The starting design is a 91-residue helical minibinder directed at an Actinomyces addiction module toxin of the RelE/StbE family. The structures and binding effects described here may be plausible, but all are computed rather than measured.

Target sequence: MADWSVEFTPRAEKALKQLDRSVRKRVLGKLREIQRADDPRDFLKPMTGPLAGMFRLRVRDYRVIIDIQDERCVILALDVGHRSTVYGR

Starting design: MSPSEDPEMAELRQRFLRAAGRYPEGVAEIAAEFLRRAGYSEEQIEEGIELLKEDPAEAFMDLLFIARQNPGLLREFKELLRETLSELERQ

This is the structural model for those sequences.
């Protein structure tokens, strides 16, 4: 079992505090699952373009931007945002 | 509502997303101009525009993340959104 740890930037912590309690628990639960994986990338989608090199975690309509720091065995959550679309869809 | 988003940005995001459906080229130009001001290469900008075509909501999240790297970029992003969305909406 890999020895990954999860860390959060101040931006990501603020975003987590603003989530509904149930959503926050789901995000944290998903991060714990990823933390226990041999390779966290198996649960994440690589980002492209300006943010290439980072990863995206999908939790319902929320997205977490993640930096994987192999040398430290850290999964760093950089930000959390809602993928909201135009209302009614 | 985005948990990290102020009320003005939340309104601008909704307007951006609506405009992406009606004025895709105009919306792409907002993203391209902002990314140029943020210092990205033309190749990175083109890839960001491709994401915008595929999923405007995720692309906006990426643009906002970039804008939040400093107050100057955030101000630039808001100004571009305000001006260009208003112009597109008058068409």
């Amino acid at each position: 079992m890999a020895d990954w740890s999860v860390e959060f930037t101040p931006r990501a912590e603020k975003a987590l505090k603003q989530l509904d309690r149930s959503v926050r628990k789901r995000v944290l639960g998903k991060l714990r699952e990823i933390q226990r994986a041999d390779d966290p990338r198996d649960f994440l989608k690589p980002m492209t373009g300006p943010l290439a090199g980072m990863f995206r975690l999908r939790v319902r309509d929320y997205r977490v931007i993640i930096d994987i720091q192999d040398e430290r065995c850290v999964i760093l959550a950089l930000d959390v945002g809602h993928r909201s679309t135009v209302y009614g869809r | 509502m985005s948990p990290s988003e102020d009320p003005e940005m939340a309104e601008l995001r909704q307007r951006f997303l609506r405009a992406a459906g009606r004025y895709p080229e105009g919306v792409a130009e907002i993203a391209a101009e902002f990314l140029r001001r943020a210092g990205y290469s033309e190749e990175q900008i083109e890839e960001g525009i491709e994401l915008l075509k595929e999923d405007p909501a995720e692309a906006f999240m990426d643009l906002l993340f970039i804008a939040r790297q400093n107050p100057g970029l955030l101000r630039e992003f808001k100004e571009l959104l305000r001006e260009t969305l208003s112009e597109l909406e008058r068409q």

Binder helix 4 supplies most of the interface. Its F65 rests among target L51, M54, I65 and L78, while its E58 and D62 form salt bridges with target R56, and E58 also reaches target R63. Helices 2 and 3 meet the target loop at G49 and P50, helix 1 lies by target S84 and V86, and the binder's N-terminus touches target Q18.

## Design 1: S4A

S4A is computed to be essentially neutral and is not kept. Binder S4, in the N-terminal loop, makes a backbone hydrogen bond with target Q18, whereas alanine has no lasting contact. New interactions elsewhere, including a salt bridge from binder E5 to target K14, may offset the loss.

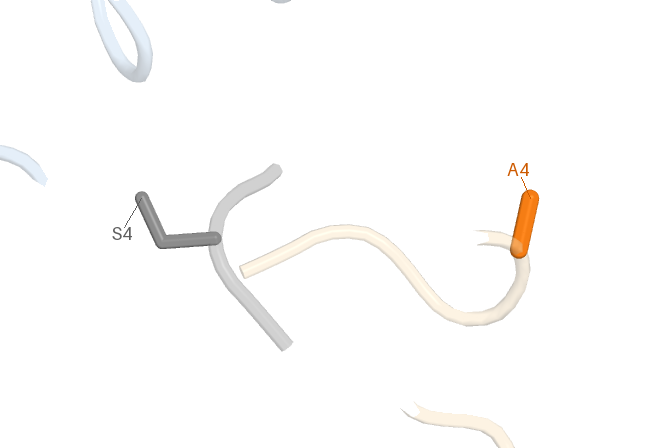
S4A, with the old binder laid onto the new pose, the old side chain gray and the new one orange; target residues, blue in close-ups, are too distant to appear. Dashes in these pictures mark polar contacts in a single prediction; a bond that most other predictions lack is treated as absent in the text.

## Design 2: P3N/E58Q

P3N/E58Q is predicted to weaken binding greatly. Binder P3 lies against target Q18, L19, Y62 and G81, and E58 pairs with target R56 and R63; the variant cannot be placed reliably. Removing a negative charge beside arginines is a plausible cause, although losing the proline may also matter.

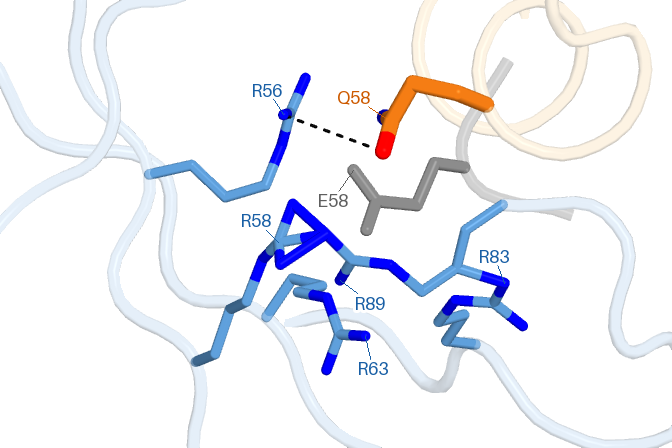
E58Q with target R56, R58, R63, R83 and R89.

## Design 3: R13L/E47T

Against the starting design, R13L/E47T is computed to be highly unfavorable. Binder R13 in helix 1 hydrogen-bonds to target S84, and E47 in helix 3 to the backbone of target G49. The new arrangement is uncertain, but a leucine side chain cannot hydrogen-bond, and threonine may be too short to reach.

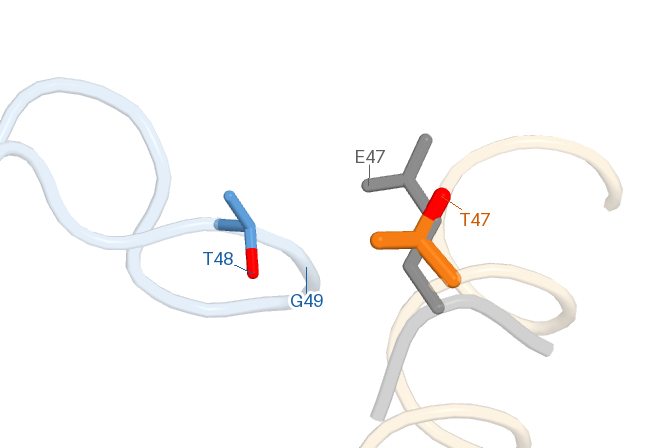
E47T beside target T48 and G49.

## Design 4: S4V/D62Q

A large weakening of binding is predicted for S4V/D62Q. Binder V4 only grazes target Q18. Binder Q62 stays against target L51, adds M47 and hydrogen-bonds to the T48 and L51 backbone, but gives up the salt bridge to target R56. Binder Q44 also loses its packing against target G49, and E47 its hydrogen bond there. The new bonds may be a poor exchange for a charge pair, though neither substitution is tested alone.

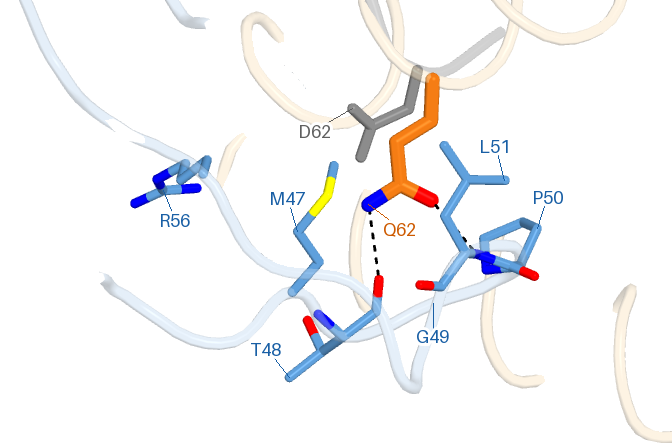
D62Q with target M47 through L51 and R56.

## Design 5: Q44F

Q44F alone is computed to be strongly unfavorable. Binder Q44 in helix 3 sits against target G49, and with phenylalanine no dependable complex emerges. This close approach to the target backbone may suit a flexible polar side chain better than a rigid ring.

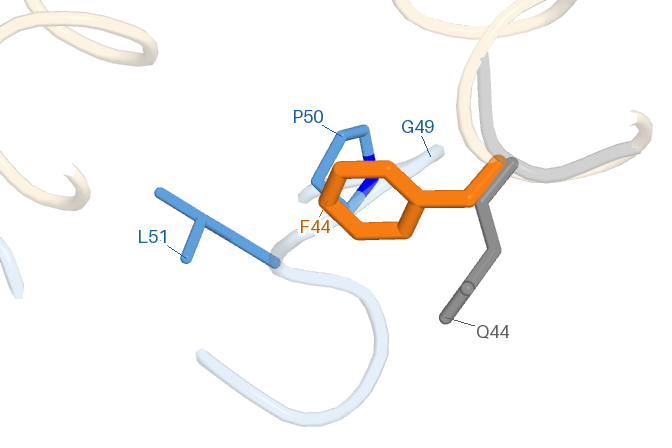
Q44F laid onto the earlier pose, near target G49, P50 and L51.

## Design 6: Q44W/G48S

Q44W/G48S is predicted to weaken binding sharply. Originally, binder Q44 meets target G49, and G48 just brushes target G49 and P50. The variant's position is unresolved, but both replacements add bulk facing this loop. Crowding would agree with Q44F, although the serine's share is unknown.

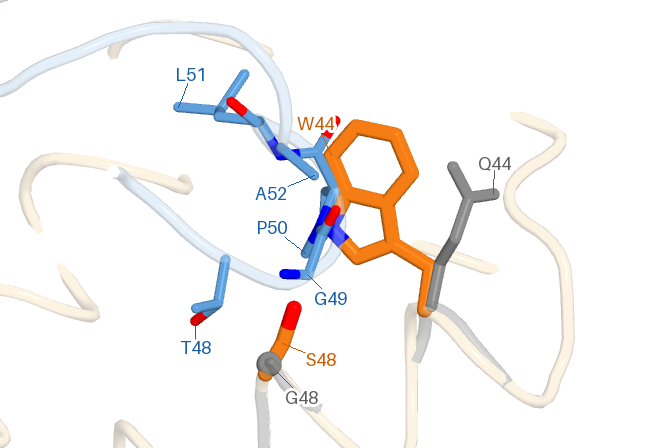
Q44W/G48S laid onto the earlier pose, along target T48 through A52.

## Design 7: D55Y

The computed effect of D55Y is very unfavorable. Binder D55, in the loop before helix 4, forms a salt bridge with target R83, and the tyrosine variant finds no convincing placement. Lost charge complementarity is a likely reason, possibly compounded by the larger ring.

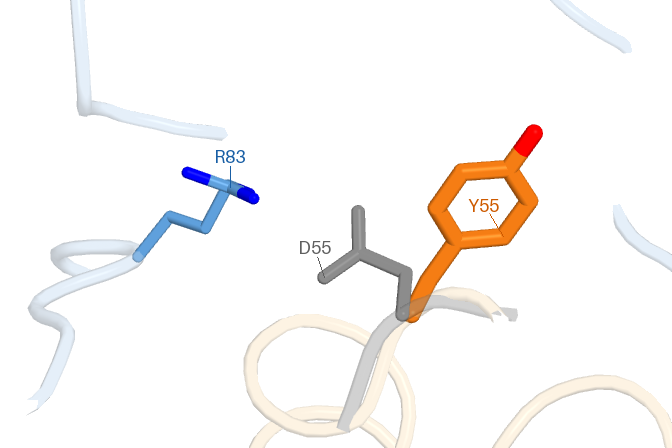
D55Y laid onto the earlier pose, beside target R83.

## Design 8: D62L/R68E

With D62L/R68E, predicted binding is far weaker, leaving the starting sequence as the best design so far. Binder D62 pairs with target R56, and R68 with target D79, despite lying near the like-charged target R11. The new contacts cannot be assigned. Glutamate might relieve that repulsion, but neither replacement can preserve its original salt bridge.

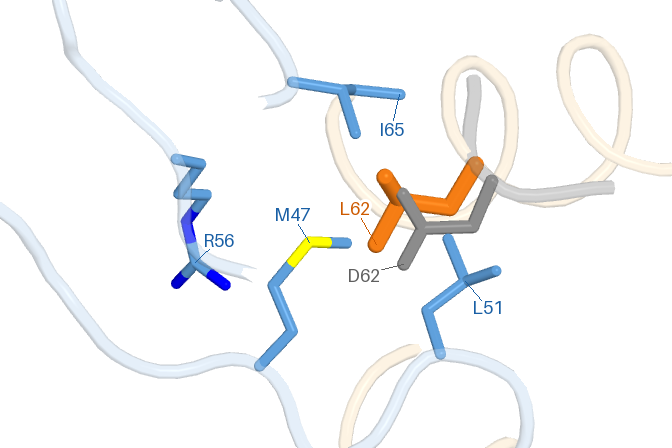
D62L among target M47, L51, R56 and I65.

## Design 9: Q14R/A57G

Q14R/A57G is predicted to strengthen binding, and both substitutions are carried forward. In helix 1, binder Q14 hydrogen-bonds to target S84, whereas R14 merely skims target T85. In helix 4, A57 rests against target R83, whereas G57 makes a backbone-to-backbone hydrogen bond with it.

Elsewhere, binder E5 gains a salt bridge to target K14, E58 settles against target R63, and M61 trades target H82 and R83 for I65. Binder R13 loses its bond to target S84. Removing the alanine methyl may let the backbones approach, but the gain cannot be assigned to either substitution.

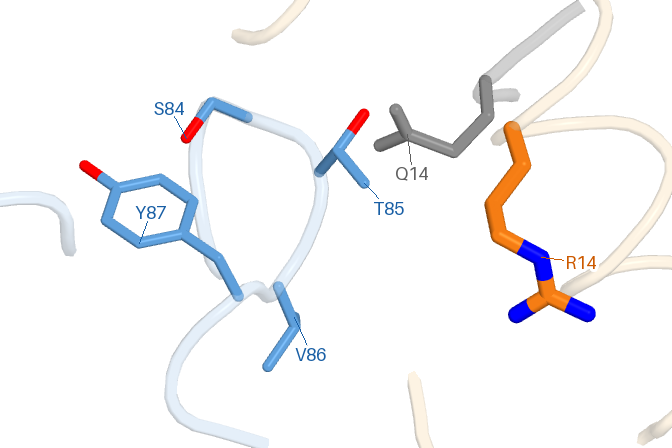
Q14R with target S84, T85, V86 and Y87.

## Design 10: E58D/D62S

Relative to the new best design so far, E58D/D62S is computed to be severely unfavorable. Binder E58 now bridges target R56, R58 and R63, while D62 contacts target R56 and L51. The variant has no trustworthy pose. Aspartate keeps the charge with less reach and serine removes it, so together they probably serve the arginine cluster poorly.

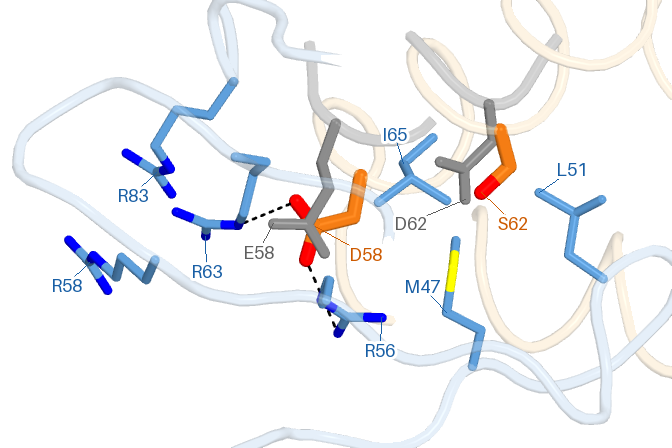
E58D/D62S with target residues including L51, R56, R58 and R63.

## Design 11: E58L/M61Y

Binding is predicted to weaken greatly with E58L/M61Y. Leucine cannot replace the salt bridges of binder E58, and tyrosine puts a broad ring where M61 fits against target R63, I65, V80 and G81. Without a reliable model of the complex, lost charge and crowding both remain possible explanations.

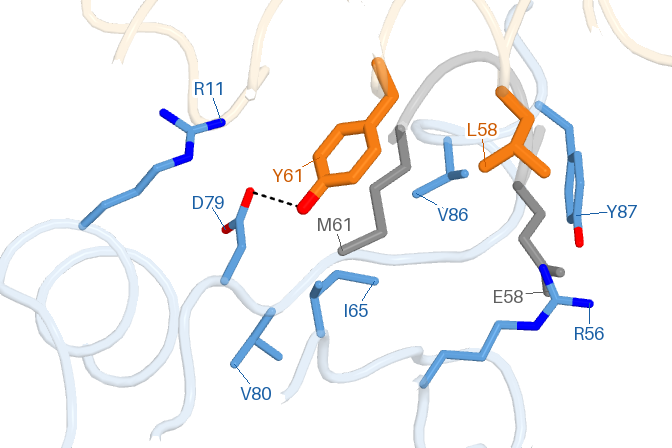
E58L/M61Y with target residues including R56, I65, D79 and V80.

## Design 12: E47D/F65L

E47D/F65L is computed to be highly unfavorable. Binder E47 reaches the backbone of target G49, and F65 covers the hydrophobic patch of target L51, M54, I65 and L78. How the variant sits is unclear. Both substitutions shrink the side chain while keeping its broad character, suggesting that size matters at one or both positions.

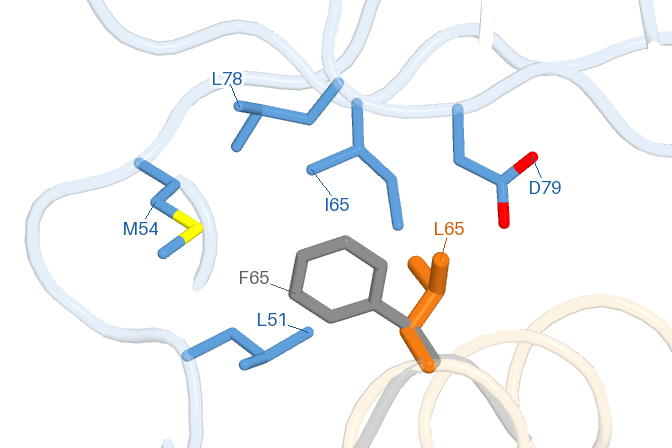
F65L laid onto the earlier pose, among target L51, M54, I65, L78 and D79.

## Design 13: E58Q/F65M

For E58Q/F65M, the prediction is much weaker binding. Glutamine neutralizes the binder's partner for target R56, R58 and R63, and methionine replaces the flat ring on the hydrophobic patch with a flexible chain. No settled pose results. E58Q also appears in design 2, which casts suspicion on it without isolating it.

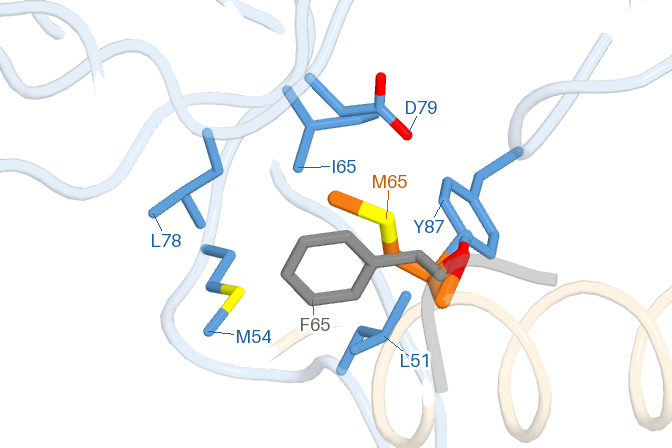
F65M with target L51, M54, I65, L78, D79 and Y87.

## Design 14: L35M

L35M is computed to be unfavorable. Leucine and methionine at this helix 2 position both lie against target P50, so the contacts do not explain the difference. Branched leucine may simply offer the proline ring a firmer surface.

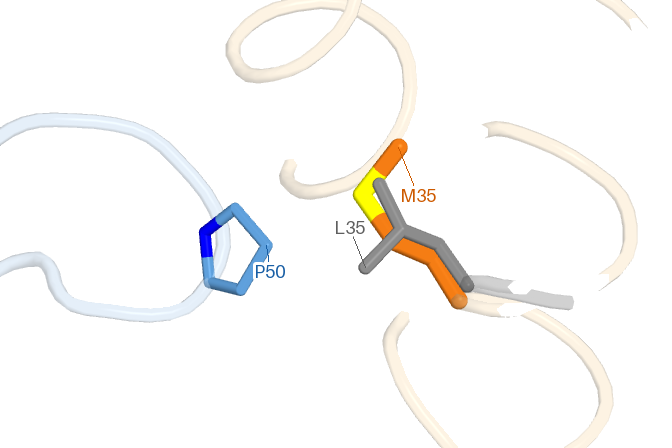
L35M beside target P50.

## Design 15: S2T/L35K

S2T/L35K is predicted to weaken binding severely. Binder S2 in the N-terminal loop makes only glancing contact with target Q18, while L35 gives target P50 a nonpolar partner. The variant cannot be positioned with confidence. A charge beside the proline seems the likelier problem, though threonine may contribute.

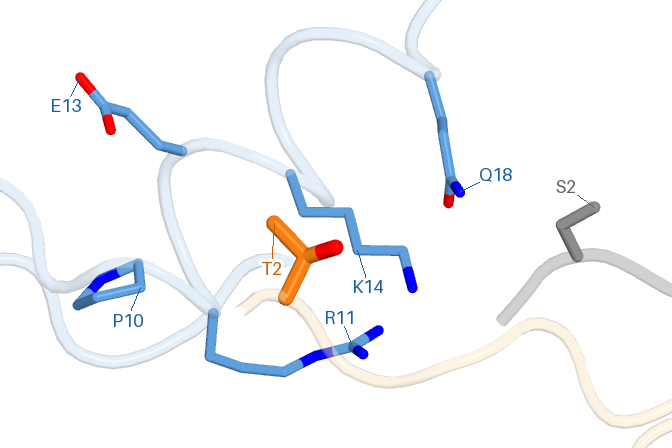
S2T laid onto the earlier pose, near target P10, R11, E13, K14 and Q18.

## Design 16: M61I

M61I is computed to be favorable and is kept. In helix 4, binder M61 contacts target R63, I65, V80 and G81; isoleucine retains R63 and G81 and exchanges the others for target H82 and R83. Its compact, branched side chain may fit this stretch better and lose less freedom on binding.

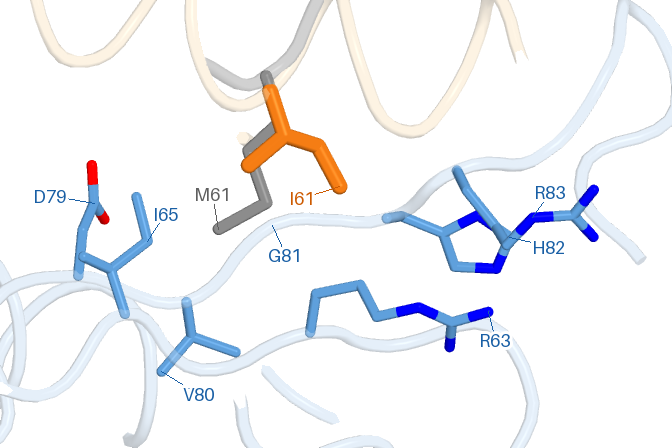
M61I with target R63, I65 and D79 through R83.

## The final design and the target's preferences

The best design overall is Q14R/A57G/M61I, which is predicted to bind far more strongly than the starting design.

Final sequence: MSPSEDPEMAELRRRFLRAAGRYPEGVAEIAAEFLRRAGYSEEQIEEGIELLKEDPGEAFIDLLFIARQNPGLLREFKELLRETLSELERQ

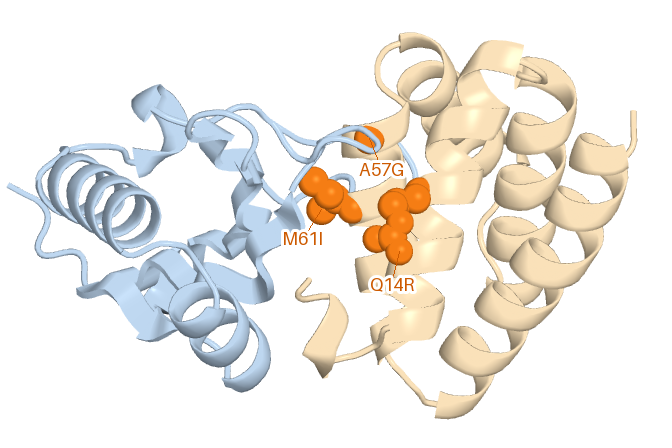
The final complex, with the target pale blue, the binder pale orange and the side chains changed by Q14R/A57G/M61I as orange spheres.

The predictions favor a binder that meets the target's arginines with acids: D55 for target R83, E58 for target R56, R58 and R63, and D62 for target R56. Beside these, they favor well-fitted nonpolar side chains, with binder I61 against target G81 to R83, F65 on the hydrophobic patch, and L35 against target P50. At target G49, they favor retaining the binder's flexible, polar Q44 and E47. Binder G57 and R14 are supported only as a pair.

Single substitutions argue against aromatic rings at binder positions 44 and 55 and methionine at 35. Paired substitutions suggest, less directly, avoiding shortened or neutralized interface acids, a smaller replacement for binder F65, and a charge at position 35.